Mutations in a minibinder against the MetE C-terminal/archaeal domain protein

The target is a cobalamin-independent methionine synthase MetE C-terminal/archaeal domain-containing protein.

Target sequence: MKRSESRILTTHTGSLPRSPELQELLRSRLDPKDGEAEEFRTGVDEGVADVVAKQAEIGIDVINDGEQGRVQYATYVKDRLHGFDGEQVLRARPRLDMVDFPEFATQSGVSSSSTIPWPACTGPISWKDKDAVQRDIQRLKNATSGVETEEVFMTAASPGVIANFLPNEHYPSEEEYLYALADVMKDDYKAIVDSGLLLQIDCPDLAMTRVTQFSDLSQDQFIKIVEMHVEVLQYALAGLAPDRMRLHLCWGNTEGPHHQDVPLKEIINIVLKVQPLGISFEGANPRHAHEWKVWEDVKLPEGKVIIPGVLDTTTNFIEHPELIAERTVRYASVVGKENMMVGSDCGFGTSAWGRRVESRIAWAKLESMVEGARLASQQLW

Starting binder sequence: MTELEKKKRELFEFVIRALRQFGIGIPEELLEELQKIEKESKSEDETKRRLSKVLFELMTSQV

Structure prediction before any mutation:
């Protein structure tokens, strides 16, 4: 993994805006019809080539495929693995923070006893399409072959985030389910690393799930869940080179109060036990921007790199480059300039409906990040 | 209103409530798709299936 040796390197979290045409193709994949697979593949090829070129043009240093072909960032595995053919009943359960603000959360006001099916693990986990990751890798390599960049990364879902969205109805315990997922997902992690790409493991299960899946637990009980998920990650990543990996954790890329989010200080020393050298997290939004101070008291293990978000992925404000530079210099003051790079809080294109941040504004925010990193580098070097 | 139309309306309203309680915004294009599913679906089971696919994508894509 390249380091910020003469300037602050830039990256992002993984998902980037899609064209309206590609968004429509992704929507059609929710109910696919015969003969549409080629149009979808061609649309993804074009989308990946486009976002790769845009990332390079604006000067992002560590780039990816923008997750252009992923229907869902975590549950894409449902179509690649056996074990997810069954369903359970979804209950409409609010997030822990939404409970305190019903006027913000509830506009419908209608109560219903209706049942909506939800995909679940109802059988043994095994590969259905083990080669799918190789097709993703090849597409990204083709798109980057003529592009100047510092590094290229590819995202993969953690066992914990898969389990969060695809509940266990088969294994005797959650721990057994997580290890069953790890046993298949380690093949994807290895394939990405072996290809020469930088692996990013997406782990919202280490933070976000406090207010969703585990909203009924105490904070101390949630910390034990984080410990177990880290142990599963250590198992899944065993034998892979730490300097070819980074981990992303987040509290959820949703508009909302977030006042019930688990504090970074309560989880970060556990998270730092994972093998990946890079640790990506939210640092720009108003709920977490103050948490740069956590790193005053946390000894960063030798070789680790932090990747704080310096732009908010939930708003249509374009952060000023001087604000990004201030955030960057602040982090550099507590961890050292060579022990960090900067990125986005979360992704920009996580839904087929793609409406959180307008596409041109998202790219303008990323351009502002690149300029802010340049300004910070002038101060630091 | 027919009995099917009442059931479809209830499912539609349940999905809207679930999205709002999970903190998910409902842009016009999404609202139009949900209304289209309600209008076009010919059974309660078809309505549930189609709404489930949209809801699953939205609730899993908010990270």
């Amino acid at each position: 993994m390249k380091r910020s040796e003469s300037r602050i390197l830039t990256t992002h979290t993984g998902s980037l805006p899609r064209s309206p045409e590609l968004q429509e193709l992704l929507r059609s994949r929710l109910d696919p019809k015969d003969g549409e697979a080629e149009e979808f593949r061609t649309g993804v090829d074009e989308g990946v080539a486009d976002v790769v070129a845009k990332q390079a043009e604006i000067g992002i240093d560590v780039i990816n495929d923008g997750e252009q072909g992923r229907v869902q960032y975590a549950t894409y595995v449902k179509d690649r693995l056996h074990g997810f053919d069954g369903e359970q009943v979804l209950r409409a359960r609010p997030r822990l923070d939404m409970v305190d603000f019903p006027e913000f959360a509830t506009q419908s006001g209608v109560s219903s006893s209706s049942t909506i099916p939800w995909p679940a693990c109802t059988g043994p986990i095994s590969w259905k399409d083990k080669d799918a990751v190789q097709r993703d890798i090849q597409r990204l390599k083709n798109a980057t072959s003529g592009v100047e960049t510092e590094e290229v990364f590819m995202t993969a879902a953690s066992p914990g985030v898969i389990a969060n969205f695809l509940p266990n109805e088969h294994y005797p315990s959650e721990e057994e389910y997580l290890y069953a997922l790890a046993d298949v997902m380690k093949d994807d992690y290895k394939a990405i690393v072996d290809s020469g790409l930088l692996l990013q493991i997406d782990c919202p299960d280490l933070a976000m799930t406090r207010v969703t899946q585990f909203s009924d637990l105490s904070q101390d009980q949630f910390i034990k869940i984080v410990e177990m998920h880290v142990e599963v990650l250590q198992y899944a990543l065993a034998g892979l080179a730490p300097d070819r990996m980074r981990l992303h954790l987040c509290w959820g890329n949703t508009e909302g109060p977030h006042h019930q989010d688990v504090p970074l200080k309560e989880i970060i020393n556990i998270v730092l036990k994972v093998q990946p050298l890079g640790i990506s997290f939210e640092g720009a939004n108003p709920r977490h921007a103050h948490e740069w101070k956590v790193w005053e008291d946390v000894k960063l293990p030798e070789g680790k790199v932090i990747i704080p978000g310096v732009l908010d992925t939930t708003t249509n404000f374009i952060e000023h480059p001087e604000l990004i530079a201030e955030r960057t210099v602040r982090y550099a003051s507590v961890v050292g300039k060579e022990n960090m790079m900067v990125g986005s809080d979360c992704g920009f294109g996580t839904s087929a409906w793609g409406r959180r941040v307008e596409s041109r504004i998202a790219w303008a925010k990323l351009e502002s990040m690149v300029e802010g990193a340049r300004l910070a580098s002038q101060q630091l070097w | 209103m027919t009995e099917l139309e009442k059931k479809k309306r209830e499912l539609f309203e349940f999905v809207i409530r679930a999205l709002r309680q999970f903190g998910i915004g409902i842009p016009e294009e999404l609202l139009e798709e949900l209304q289209k599913i309600e209008k076009e679906s010919k059974s309660e089971d078809e309505t549930k299936r189609r709404l489930s696919k949209v809801l699953f994508e939205l609730m899993t894509s908010q990270v």

All structures and outcomes described here are computed predictions, not experimental measurements.

The first variant puts serine in place of Leu58, in the binder's third helix, and is predicted to be about level with the starting design. Leucine rests against the target's Trp353, whereas the small, polar serine only grazes it. Leucine's contact therefore seems to add little, and the starting design remains the baseline, the design to beat.

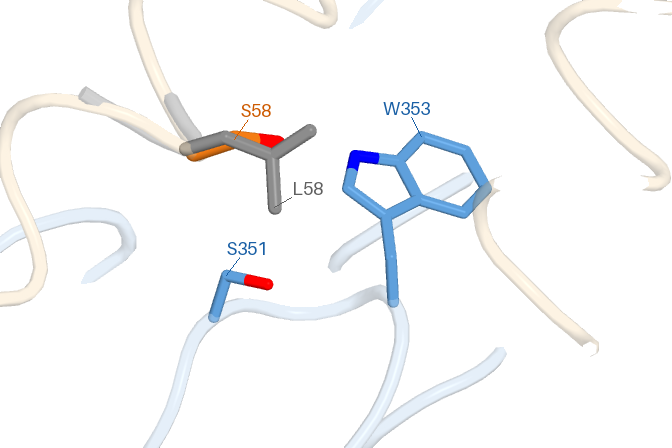
Serine in place of Leu58 near target Ser351 and Trp353, with the old side chain gray, the new one orange and target residues blue. Here and below, any dashes link polar atoms that lie close in one sampled model; a bond that most other predictions lack is treated as absent in the text.

Leucine in place of Arg17 and asparagine in place of Phe22, both in the first helix, together give a large predicted gain. Arg17 brushes the target's Ser108, and leucine stays in light contact there while also brushing Thr106 and Val110. Phe22 lies against target Arg95, whereas Asn22 hydrogen-bonds to it through the binder's backbone. Next door, binder Gly23 gains a backbone-to-backbone hydrogen bond with target Glu255. This stretch may now sit better on the target, but neither mutation can be credited alone. Both enter the baseline.

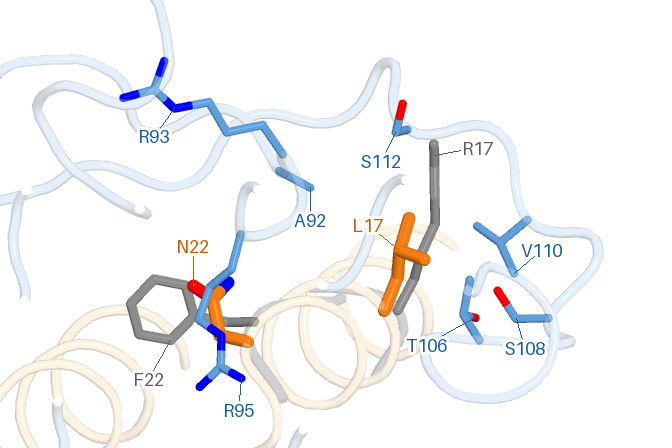
Leucine in place of Arg17 and asparagine in place of Phe22, with target Arg95, Thr106, Ser108 and Val110.

With glycine in place of Leu17, the prediction hardly moves. The light contacts at this position shrink to target Ser108 alone. Since the side chain can go at little cost, the preceding gain may owe more to removing arginine, or to the change at position 22, than to leucine itself. The baseline keeps Leu17.

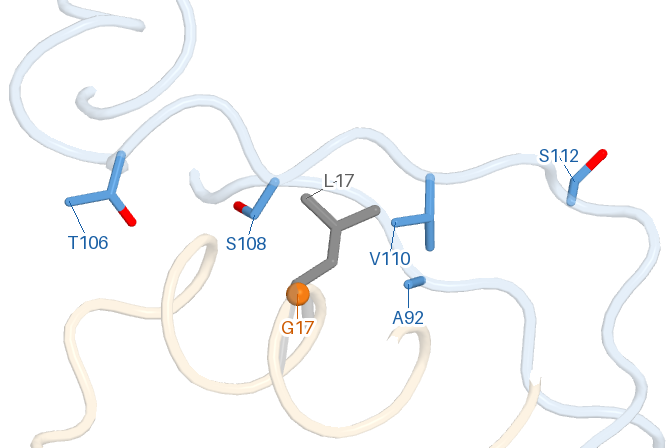
Glycine in place of Leu17, near target Thr106, Ser108 and Val110.

Aspartate in place of Asn22 brings a predicted loss. The backbone hydrogen bond to target Arg95 survives, while elsewhere binder Leu30 loses contact with target Trp353. Aspartate is nearly the same shape as asparagine, so its negative charge is the likely difficulty, although the local contacts do not show why. Asn22 stays.

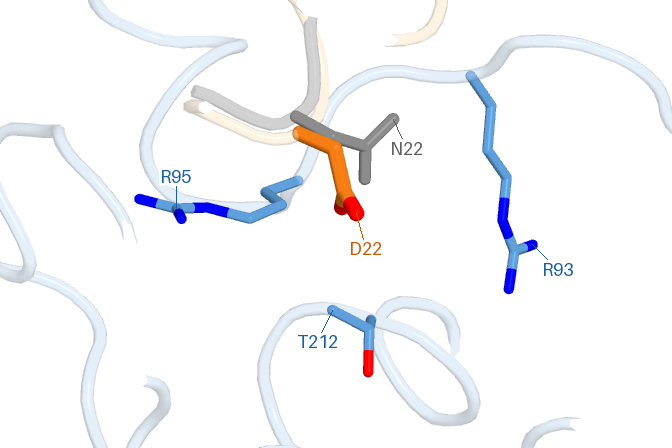
Aspartate in place of Asn22, with target Arg93, Arg95 and Thr212.

The next variant has tyrosine in place of both Phe14 and Leu30 of the binder, and the result is a large predicted loss. In the baseline, Phe14 nestles among target Leu90, Ser114 and Ile116, and binder Leu30, in the second helix, meets target Trp353. The variant cannot be placed reliably on the target, so its contacts are unknown. An added hydroxyl at position 14 or a bulkier ring at position 30 could be responsible, and neither is kept.

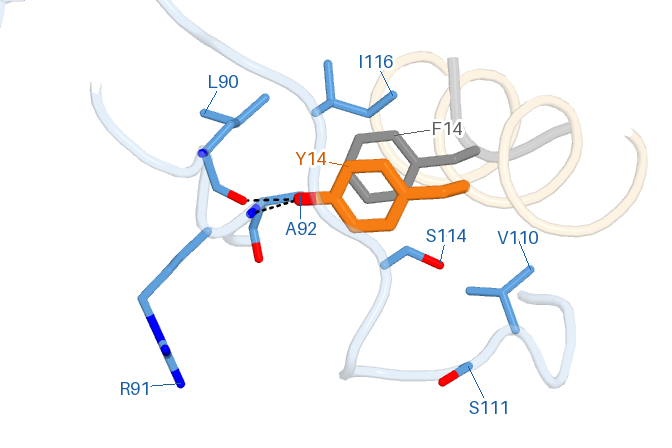
Tyrosine in place of Phe14, with target residues including Leu90, Ser114 and Ile116.

Valine in place of Leu58 yields a predicted gain and joins the baseline. Both side chains lie against target Trp353, so the contacts alone do not explain the difference. Taken with the serine result, it suggests that a compact hydrophobic group fits best: valine may keep the contact that serine mostly gives up while being easier to accommodate than leucine.

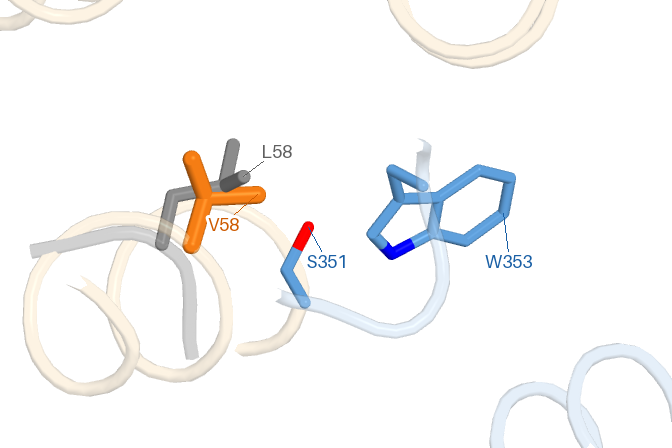
Valine in place of Leu58, beside target Ser351 and Trp353.

Lysine in place of Glu57, in the third helix, causes a large predicted loss. Glutamate fits against the target's Leu30 and Ser351 and hydrogen-bonds to the backbone of Ala352. Lysine instead bonds to the backbone of target Leu26 and Arg29 and touches Val71 and Trp353. These new contacts evidently do not compensate, perhaps because a long, positive side chain cannot accept a backbone hydrogen bond as glutamate can. Glu57 is retained.

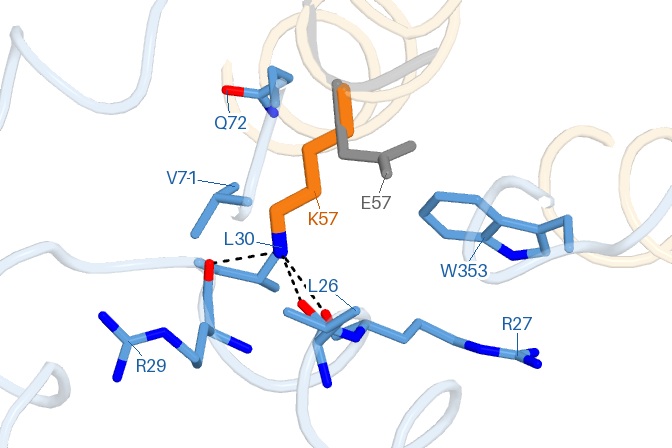
Lysine in place of Glu57, among target Leu26, Arg29, Leu30, Val71 and Trp353.

Pairing aspartate in place of Glu13 with isoleucine in place of Phe14 also produces a large predicted loss. Glu13 reaches target Val110, but the shorter aspartate finds no lasting partner. Ile14 holds on to target Ser114 and Ile116 and picks up Val110, yet gives up Leu90, Arg91, Ala92 and Ser112. The broad phenyl ring probably covers this patch better, though the two mutations cannot be separated. The baseline is unchanged.

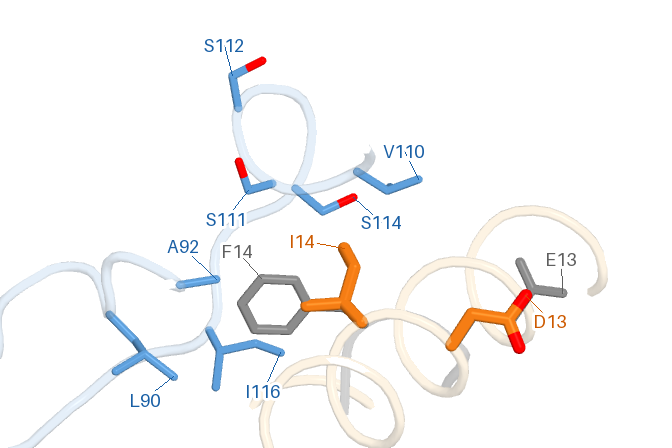
Aspartate in place of Glu13 and isoleucine in place of Phe14, with target Leu90, Ala92, Val110, Ser114 and Ile116.

Glutamine in place of Glu29, together with isoleucine in place of Lys53, makes no appreciable predicted difference. Glu29's salt bridge with target Arg27 gives way to glancing contacts. Lys53's hydrogen bond to the backbone of target Leu30 is replaced by isoleucine resting against that leucine and Asp31. Either these polar interactions matter little or the new packing offsets their removal. Neither mutation is carried forward.

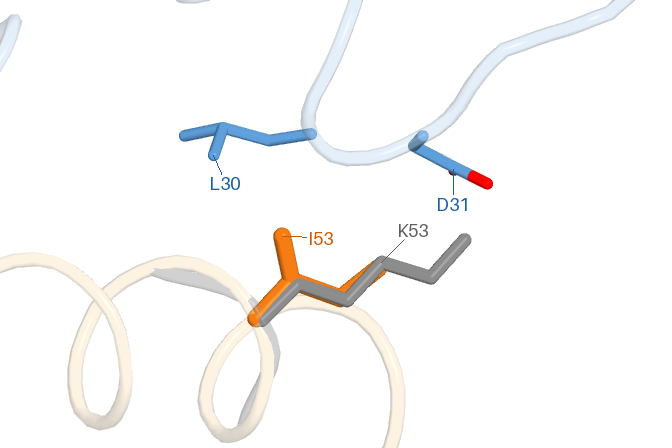
Isoleucine in place of Lys53, beside target Leu30 and Asp31.

Phenylalanine in place of Gln21, in the first helix, is likewise predicted to be neutral. Glutamine contacts target Pro94 and Thr106, while the ring spreads across Ala92, Arg93, Pro94, Ala105 and Gln107. Both keep a backbone-to-backbone hydrogen bond with target Arg95, which may matter more than the side chain. Touching more of the target does not necessarily improve a design, and Gln21 stays.

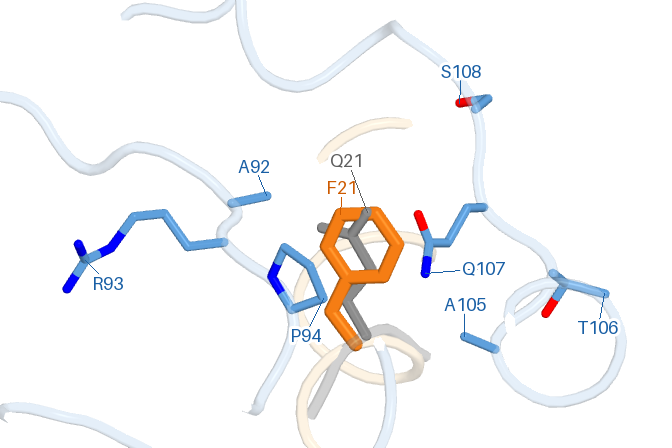
Phenylalanine in place of Gln21, with target Ala92, Arg93, Pro94, Ala105, Thr106 and Gln107.

In the binder's second helix, arginine in place of Leu30 and aspartate in place of Glu33 lead to a large predicted loss. Both original residues lean on target Trp353. Arg30 still does, but brings its positive charge close to target Arg27, while Asp33 leaves the tryptophan and forms a salt bridge with that same Arg27. Binder Gly23 also loses its bond to target Glu255. Charge repulsion and poorer cover of the tryptophan are both plausible causes, and the pair is dropped.

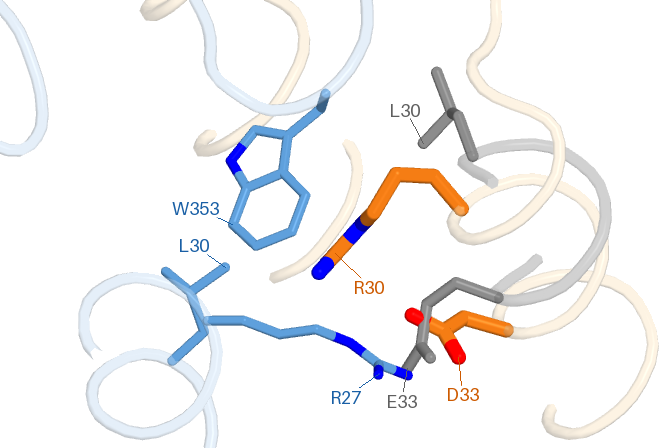
Arginine in place of binder Leu30 and aspartate in place of Glu33, with the target's Arg27, Leu30 and Trp353.

Glutamate in place of Phe56 registers a predicted loss. From the third helix, the phenyl ring contacts target Thr75, Lys78, Trp118, Pro119 and Leu166. Glutamate makes a hydrogen bond to Thr75 and a salt bridge with Lys78 and still touches Trp118, but no longer meets Pro119 or Leu166. The polar bonds probably fail to repay the lost hydrophobic contact and the cost of stripping water from a charge. Phe56 remains.

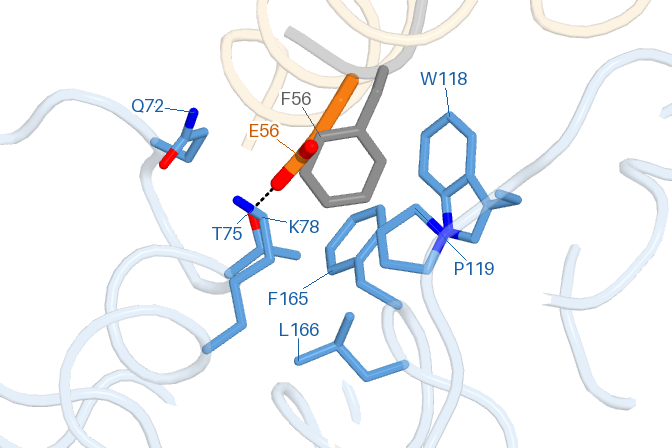
Glutamate in place of Phe56, among target Thr75, Lys78, Trp118, Pro119 and Leu166.

A variant with tryptophan in place of Asn22 and histidine in place of Glu57 comes out about even with the baseline in the prediction. Trp22 preserves the backbone bond to target Arg95, reaches Leu90 and hydrogen-bonds to the backbone of Arg93. His57 keeps glutamate's contacts with target Leu30 and Ser351 and its bond to the Ala352 backbone, adding another to the backbone of Val71. That continuity may explain why this variant fares better than the lysine one, although one mutation could be masking the other. Neither is adopted.

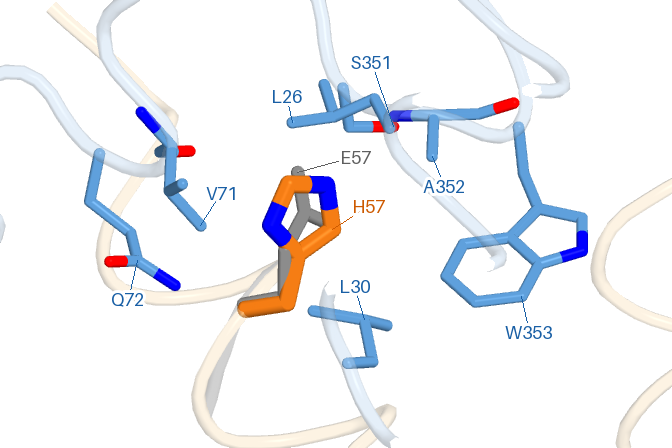
Histidine in place of Glu57, with target Leu30, Val71, Ser351, Ala352 and Trp353.

Glutamate in place of Gln62, in the binder's tail, shows neither a predicted gain nor a loss. It keeps the contact with target Thr254 and adds a salt bridge to Arg356. A charge pair so near the chain end may be too mobile or exposed to contribute much. The baseline keeps glutamine.

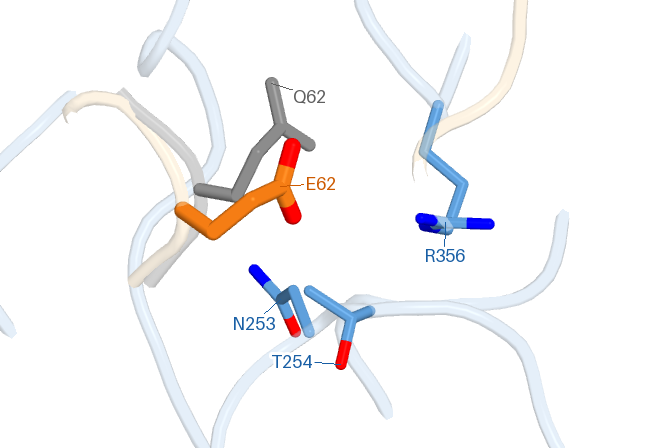
Glutamate in place of Gln62, near target Asn253, Thr254 and Arg356.

Valine in place of Ala18, in the first helix, gives a predicted gain. Alanine scarcely reaches target Ala92, whereas valine sits against it, probably filling a small gap with its extra methyl groups. Nearby, binder Phe14 trades contact with target Leu90 for Thr115. Val18 becomes part of the baseline.

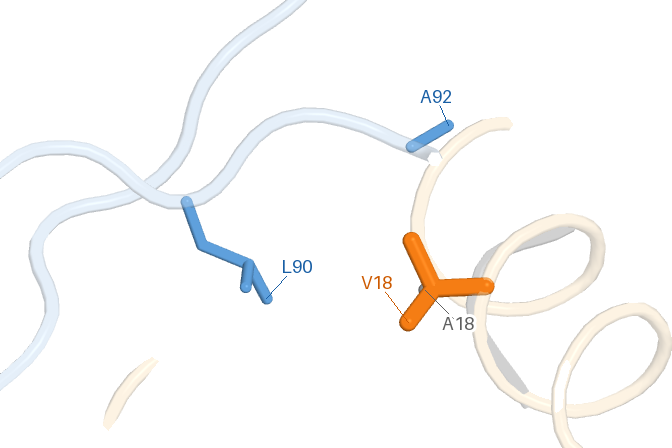
Valine in place of Ala18, beside target Leu90 and Ala92.

Glutamate in place of Leu51 and isoleucine in place of Phe56, both in the third helix, result in a large predicted loss. In the baseline, Leu51 meets target Ile116 and Phe56 occupies the patch around target Trp118 and Pro119. No dependable bound arrangement emerges for the variant. A charge facing Ile116 and the removal of the aromatic ring could each disrupt hydrophobic packing, but their shares are unknown. Both mutations are set aside.

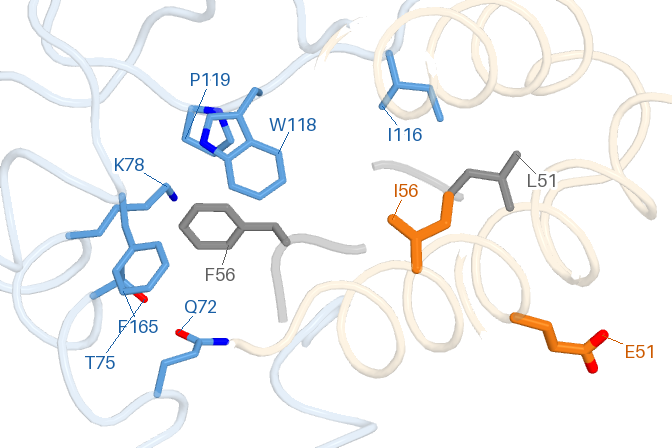
Glutamate in place of Leu51 and isoleucine in place of Phe56, laid onto the baseline's pose, with target Ile116, Trp118 and Pro119.

The best design overall carries leucine in place of Arg17, valine in place of Ala18, asparagine in place of Phe22 and valine in place of Leu58. It shows a large predicted gain over the start, and its interface is modelled with confidence.

Final binder sequence: MTELEKKKRELFEFVILVLRQNGIGIPEELLEELQKIEKESKSEDETKRRLSKVLFEVMTSQV

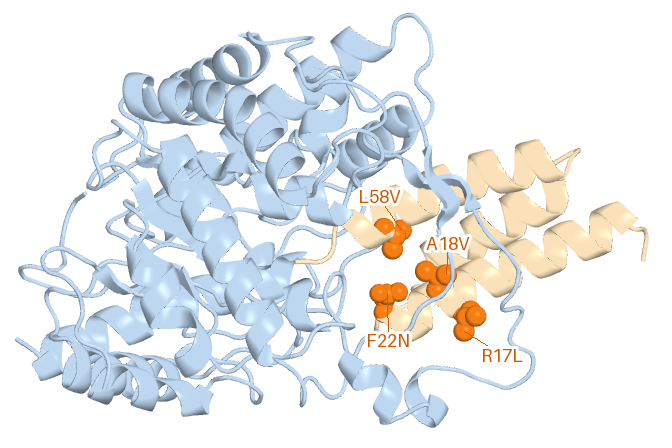
The whole final complex, with the target pale blue, the binder pale orange and side chains that differ from the start as orange spheres.

Against this target, the predictions favor well-fitted hydrophobic side chains on three patches. Binder Phe14 and Val18 cover the surface around target Ala92, with Phe14 and Leu51 extending onto Ile116. Binder Phe56 supplies an aromatic ring for target Trp118, Pro119 and Leu166. Around target Trp353, a compact valine at position 58 is favored, alongside binder Leu30, Glu33 and Val54. The evidence is most direct for positions 18, 56 and 58, since positions 14, 30, 33 and 51 change only in paired mutations.

Among polar contacts, the predictions favor a residue at position 57 that can hydrogen-bond to the backbone of target Ala352, such as glutamate or possibly histidine. They also favor an uncharged residue at position 22, within a stretch whose backbone bonds to target Arg95 and Glu255. Binder positions 17, 21, 29, 53 and 62 tolerate some change. The predictions argue against lysine at 57, aspartate at 22 and glutamate at 56 and, less certainly, against replacing Phe14 or putting a charge at 30 or 51. A new salt bridge is not predicted to be worth trading for close hydrophobic packing.